# Mutating a nanobody against a Fusobacterium endonuclease

Target, a Fusobacterium endonuclease or one domain of it: MLYKICGSCGNKIKHDEICSCRKKRGRGYDRENRNKVNAKFYNSREWKRMTALCKLRANGLDLYELEINKKIVKGSLTHHIEELENNRGRALDINNLIWVGDRTHALIHAEYEKSSEAKEKMQEILFKIIKKYTYGGDKKSFG

Starting nanobody: QVQLQESGGGLVQPGGSLRLSCAASGTIANRLQMGWYRQAPGKERELVASILLGDITIYAESVEGRFTISRDNVKNTLYLQMNSLKPEDTAMYYCRDYDTDSWGQGTQVTVSS

In silico complex, binder last:
């Protein structure tokens, strides 16, 4: 059985759960979330490599900020576009992963919580963004 | 655009072995991720195994310990060694290049006594 691990907080979450790192954070919340995390999965060679490859594909940049806001902002984590509760087979699928910063990650989760329509629209945007980087897309994405 | 062609499928008895090959039309040495999927009649296509740049491997729980994914960057070929085959492994097996989102046409594996 595959579990998902939030790239930001390291929480181990069942394939179909939403990451709790969207809560307003405090040191207590971070420790509690890490206690729920399967440290083995987050420290696994598979996850470390997948995140490194997502960062490499993005040249280290938050892809949402770059493509949507035309800003050069450093990314920090890998986000699952389709959440694991909706598609277990894509937990370690690089075409379901996007490198973003903390602010973008919070924005994405806020949209996911708004409504199913808002979530689907955000997912469409994110998939469209990464397609520019997975099909030999136009390198003008950096300009 | 990469072209992918699978081969090596066939009919085999339970407990038997097969080796699938996926020949790519171009270099695969720098691919971030490649993989094998399978689809049984009436079921959704599911991940079997994938391999990441740097040769880190990922396996579905149902095949771990029995199947081995590998690649030959000189021959531009992805392999799936399948041992201890079970009737539940019967499916059409597909090769995928994630970087180009390309799929092969599939090769049938049938495990029956």
């Amino acid at each position: 059985m595959l579990y998902k691990i939030c790239g930001s907080c390291g929480n181990k979450i069942k394939h179909d759960e939403i990451c709790s790192c969207r809560k307003k954070r405090g040191r207590g919340y971070d420790r509690e979330n890490r206690n729920k995390v399967n440290a083995k999965f987050y420290n696994s060679r598979e996850w470390k490599r997948m995140t490194a490859l997502c960062k490499l594909r993005a040249n280290g940049l938050d892809l949402y900020e770059l493509e949507i806001n035309k800003k050069i902002v450093k990314g920090s984590l890998t986000h699952h576009i389709e959440e694991l509760e909706n598609n277990r087979g894509r937990a370690l699928d690089i075409n379901n992963l996007i490198w973003v910063g903390d602010r973008t990650h919070a924005l994405i989760h806020a949209e996911y919580e708004k409504s199913s329509e808002a979530k689907e629209k955000m997912q469409e945007i994110l998939f469209k963004i990464i397609k520019k980087y997975t099909y030999g897309g136009d390198k003008k994405s950096f300009g | 655009q990469v072209q992918l062609q699978e081969s090596g499928g066939g009919l085999v008895q339970p407990g038997g072995s097969l080796r699938l090959s996926c020949a790519a039309s171009g270099t695969i040495a720098n691919r971030l991720q490649m993989g094998w999927y399978r689809q049984a009649p009436g079921k959704e296509r599911e991940l079997v195994a994938s391999i990441l740049l740097g040769d880190i491997t990922i396996y579905a729980e149902s095949v771990e310990g029995r199947f081995t994914i590998s690649r030959d960057n000189v021959k531009n070929t992805l392999y799936l060694q399948m041992n201890s085959l079970k009737p539940e492994d019967t499916a059409m097996y597909y090769c995928r290049d994630y970087d180009t989102d390309s799929w092969g046409q599939g090769t049938q594996v049938t495990v029956s006594s």

The site combined a helical face of the target (R45, E46, R49, M50, L53, L56, R57) with loops around R90–N95 and Y133–G137. Initially, the binder's L32, L52, I56 and I58 lay against the helical face, R96 and Y98 met the loop at D93, and Q33 bridged the two. Numbering is sequential along each chain, not an antibody scheme.

All structures and binding outcomes here were computed, and none was measured. Each candidate was made from and compared with the template, the best design up to that point.

## I56L/D101T

I56L/D101T scored far below the template. In CDR2, L56 rested on target R49 as isoleucine had, and in CDR3, T101 only grazed target N95, like the aspartate. The pose shifted, but these contacts did not explain the drop.

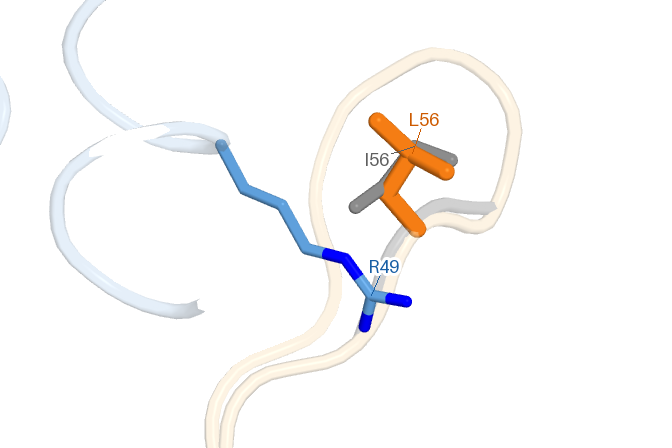
I56L by target R49, with the old binder laid onto the new pose (old side chain gray, new orange, target residues blue). Dashes in these pictures mark polar contacts in a single prediction; the text follows the consensus of the predictions, so the two can differ.

## I58T/Y98Q

The model rated I58T/Y98Q far less likely to bind and found no reliable pose. Binder I58 had packed against target E46 and M50, while Y98 had covered target D93 and I94 and made a backbone hydrogen bond to N95. Both replacements were smaller and more polar, so either may have cost packing.

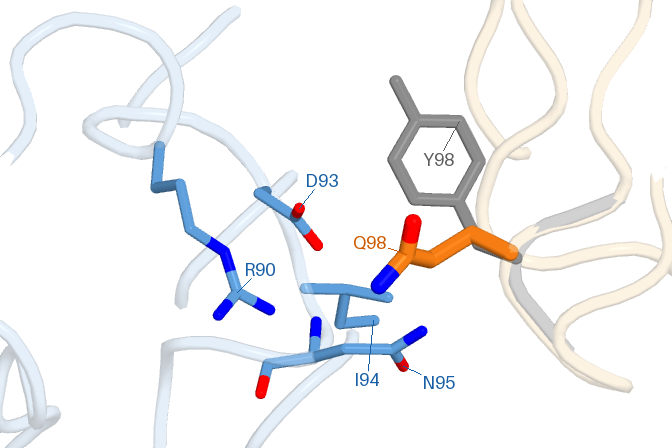
Y98Q overlaid on the template's pose, near target R90, D93, I94 and N95.

## L52I

L52I scored below the template. The CDR2 leucine had touched target R49, M50 and L53. Isoleucine kept the first two but lost target L53, and binder L32 lost target R57. Branching closer to the backbone probably fitted this patch less well.

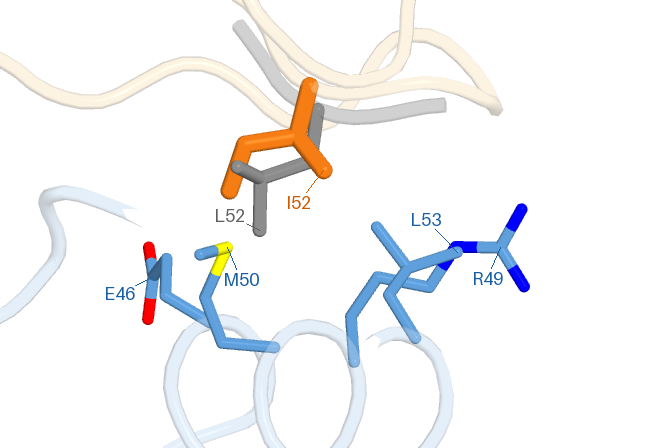
L52I with target E46, R49, M50 and L53.

## G54A/D101Y

With G54A/D101Y, predicted binding became far less likely and the pose uncertain. Binder G54 had made no lasting contact, and D101 had only brushed target N95. The CDR2 turn may have needed glycine's flexibility, or CDR3 its aspartate, but the contacts could not say.

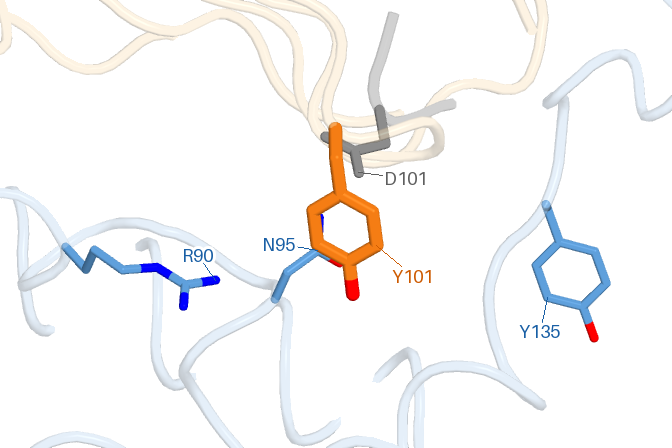
D101Y near target R90, N95 and Y135.

## I56Y

I56Y scored above the template and replaced it. Tyrosine packed against target R49, as isoleucine had. An aromatic ring can lie along an arginine side chain, which may have helped, although no new partner appeared.

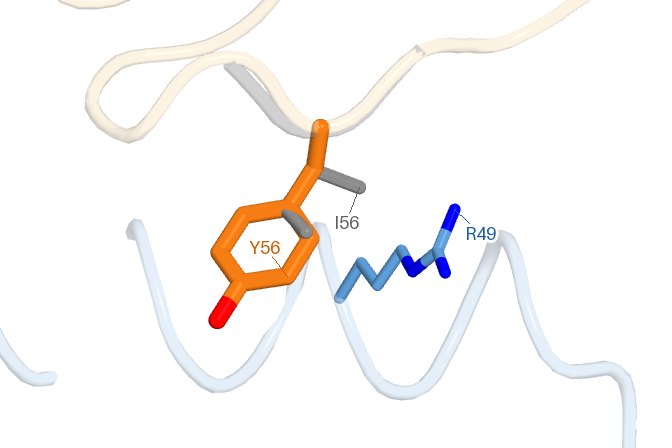
I56Y by target R49, with the old binder laid onto the new pose.

## N30L/L52Y

N30L/L52Y fell far below the template, with no dependable pose. N30 in CDR1 had lacked a steady partner, whereas binder L52 had sat among target R49, M50 and L53. Tyrosine may have been too bulky there, though N30L could also have contributed.

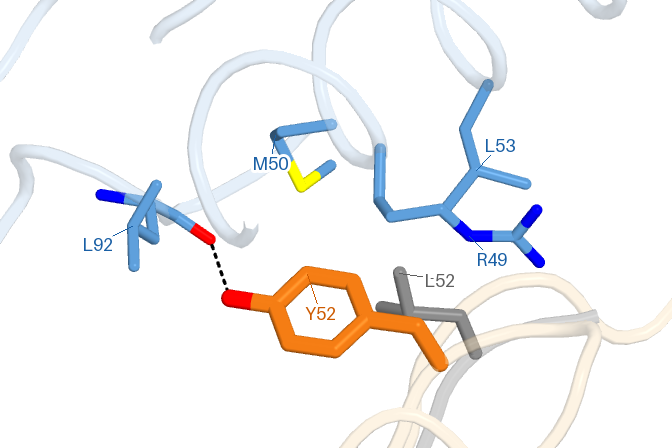
L52Y among target R49, M50, L53 and L92.

## L32F/L53Y

L32F/L53Y was far less likely to bind, by the model. Binder L32 had packed on target L53 and R57, but phenylalanine held no steady contact. The binder's own L53 had skimmed target L53 and L56, and as tyrosine it packed on L56. The pose moved and binder E64 lost a salt bridge to target R45, suggesting that the added bulk displaced the nanobody.

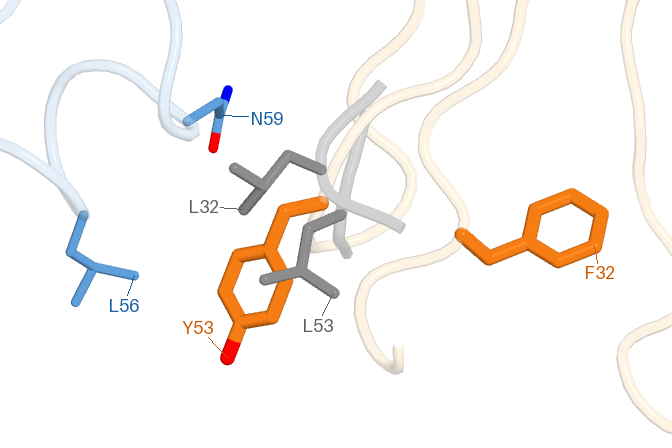
L32F/L53Y with target L56 and N59, the old binder laid onto the new pose.

## Y98R/T100Y

Y98R/T100Y scored far below the template and could not be placed with confidence. Binder T100 had no regular target contact. Y98R removed the ring lying on target D93 and I94 and added positive charge near target R90, a plausible but unisolated cause.

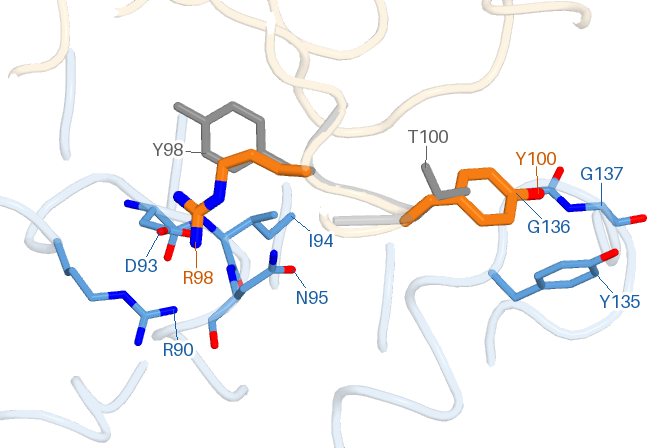
Y98R/T100Y overlaid on the template's pose, with target R90, D93–N95 and Y135–G137.

## Y56V/I58L

By the model, Y56V/I58L was more likely to bind, and it became the template. Valine kept the contact with target R49, so a ring was not required at 56. Binder L58 retained isoleucine's contacts with target E46, M50 and L92 and added R49, while framework L47 gained target L92. This broader packing may explain the gain, though neither mutation was tested alone.

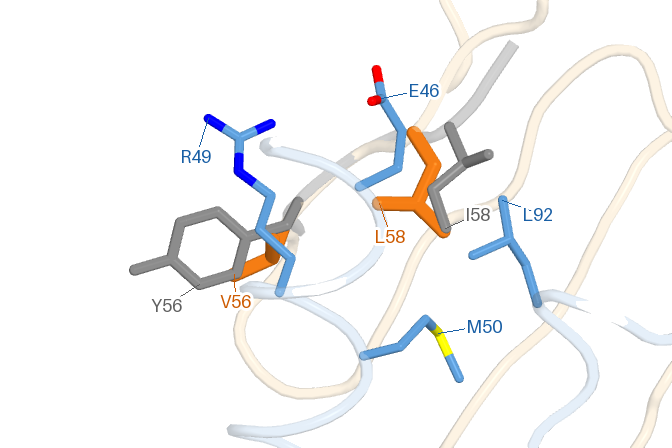
Y56V/I58L against target E46, R49, M50 and L92.

## L32F/L53Y on the V56/L58 template

On this template, L32F/L53Y scored far lower and gave no reliable pose. The binder's leucines had held the same places, L32 against target L53 and R57, and L53 just reaching target L53 and L56. The changes at 56 and 58 apparently made no room for two rings.

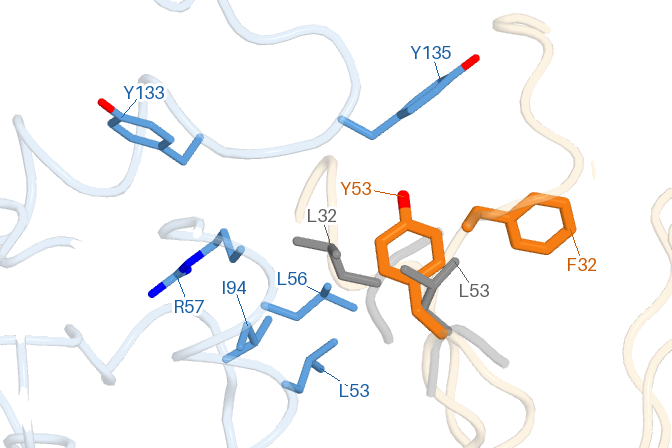
L32F/L53Y overlaid on the template's pose, with target L53, L56, R57, I94, Y133 and Y135.

## L32F/D99A

L32F/D99A left the nanobody far less likely to bind in the model, its placement unresolved. Binder D99 had packed on target Y135 and hydrogen-bonded to its backbone, a bond alanine's side chain cannot make. Phenylalanine also replaced the leucine against target L53 and R57, so there were two possible causes.

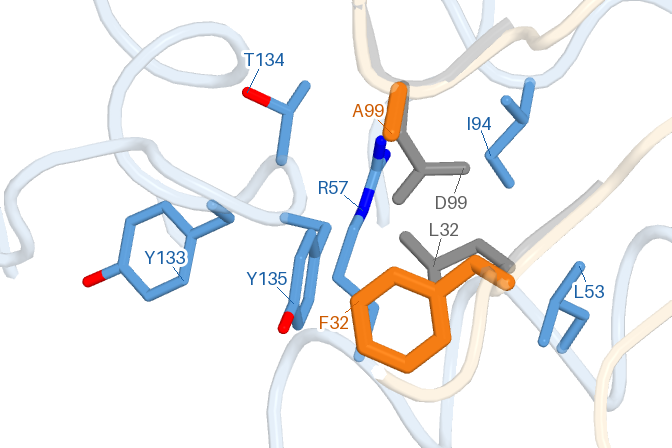
L32F/D99A overlaid on the template's pose, with target L53, R57, I94 and Y133–Y135.

## L53Y

L53Y alone scored far below the template, and no convincing pose emerged. This mutation was therefore damaging without L32F. Although the binder's leucine had scarcely touched target L53 and L56, the space there may have been too tight for tyrosine.

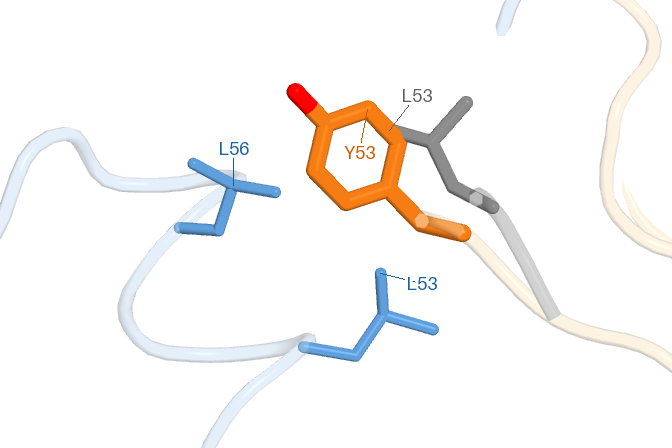
Binder L53Y overlaid on the template's pose, beside target L53 and L56.

## Q33I/D101K

For Q33I/D101K, binding was predicted to be far less likely, with no settled pose. Binder Q33 had packed on target M50 and I94 and hydrogen-bonded to the backbone of L92 and I94, which isoleucine's side chain cannot do. D101K also reversed a charge on the fringe, near target N95, so the blame could not be divided.

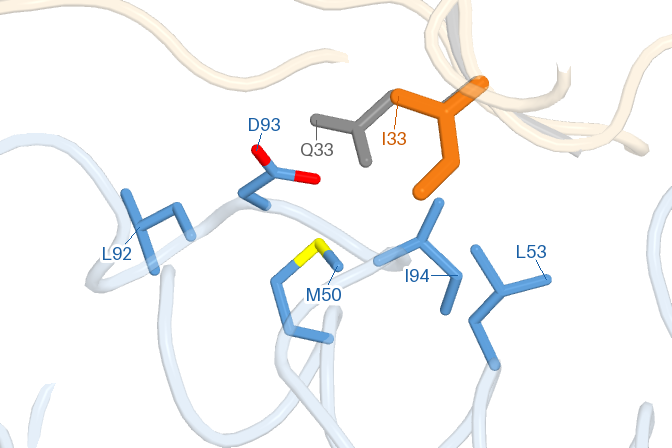
Q33I overlaid on the template's pose, with target M50, L53 and L92–I94.

## L32G

L32G dropped far below the template and had no trustworthy pose. Glycine removed the side chain that had packed on target L53 and R57. Lost hydrophobic contact, perhaps with a looser CDR1, was the likely reason.

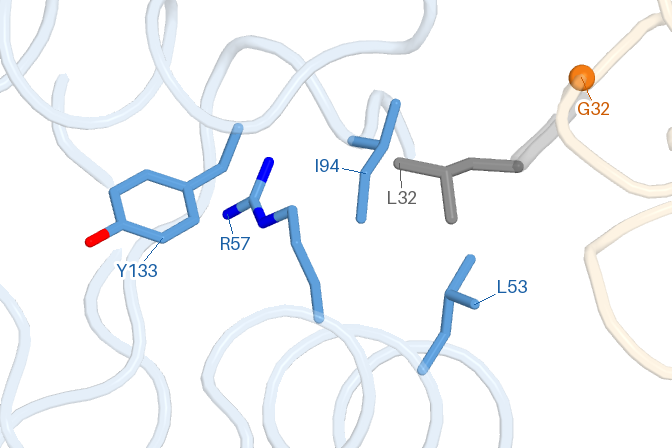
L32G overlaid on the template's pose, with target L53, R57, I94 and Y133.

## M34L/D99A

M34L/D99A scored above the template and was carried forward. Binder residue 34 had no steady target contact as methionine or leucine, so any effect was probably internal. A99 gave up the hydrogen bond to target Y135 but still packed against it. The contacts did not explain the gain, but the bond was evidently dispensable here, which cast suspicion on L32F in the L32F/D99A candidate.

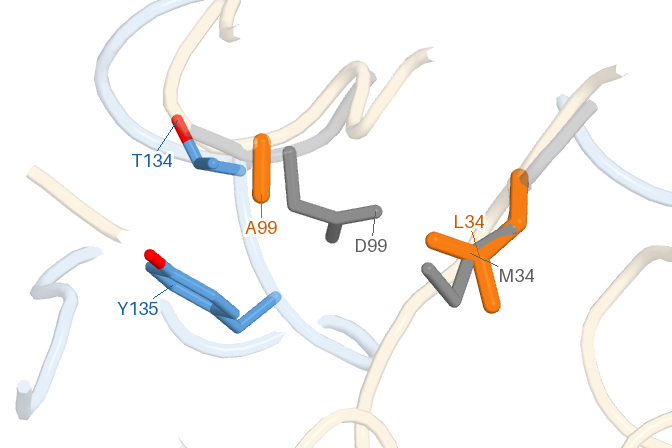
M34L/D99A with target T134 and Y135.

## Q33M/R96N

The model judged Q33M/R96N far less likely to bind and gave it no firm pose. Methionine could not reproduce binder Q33's hydrogen bonds to the backbone of target L92 and I94. Asparagine lacked the charge for binder R96's salt bridge to target D93. Either loss might have sufficed.

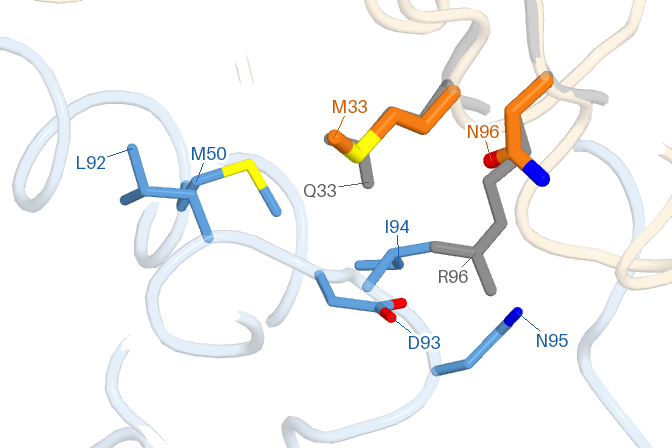
Q33M/R96N overlaid on the template's pose, with target M50 and L92–N95.

## R96I

R96I scored far below the template, without a credible pose. Binder R96 had paired with target D93 while lying near the like-charged R90. Isoleucine removed both interactions, so the salt bridge appeared to be worth more than any repulsion cost.

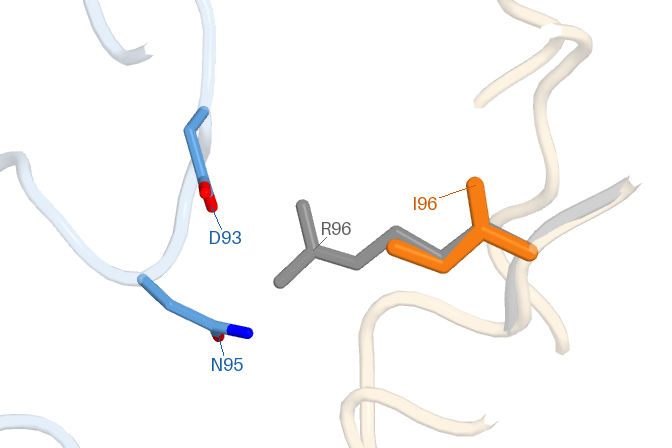
R96I overlaid on the template's pose, near target D93 and N95.

## The resulting design

The best design came from the M34L/D99A candidate and differed from the start by M34L/I56V/I58L/D99A. It scored far above the starting nanobody, with a confidently predicted interface.

Final sequence: QVQLQESGGGLVQPGGSLRLSCAASGTIANRLQLGWYRQAPGKERELVASILLGDVTLYAESVEGRFTISRDNVKNTLYLQMNSLKPEDTAMYYCRDYATDSWGQGTQVTVSS

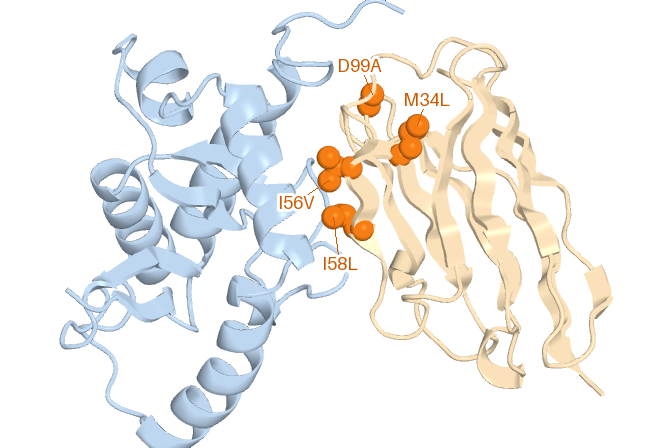
The final complex, target pale blue and binder pale orange, with side chains that differ from the start as orange spheres.

## What this target wants

On the helical face, the predictions favored aliphatic binder side chains of the right shape: L32 against target L53 and R57, L52 against M50 and L53, and L58 across E46, R49, M50 and L92. Binder position 56, on target R49, accepted isoleucine, tyrosine or valine. The framework added L47 on target L92 and a salt bridge from E64 to target R45.

At the loops, they favored binder R96 for its charge pair with target D93, Q33 for hydrogen bonds to the target backbone, and Y98 for its ring over target D93 and I94, although Q33 and Y98 were only changed in pairs. Against target Y135, packing by binder N30, R31 and A99 appeared sufficient.

Single mutations argued against glycine at binder position 32, isoleucine at 52 or 96, and tyrosine at 53. Paired mutations gave weaker grounds for avoiding rings at 32 and 52 and for leaving D101 alone.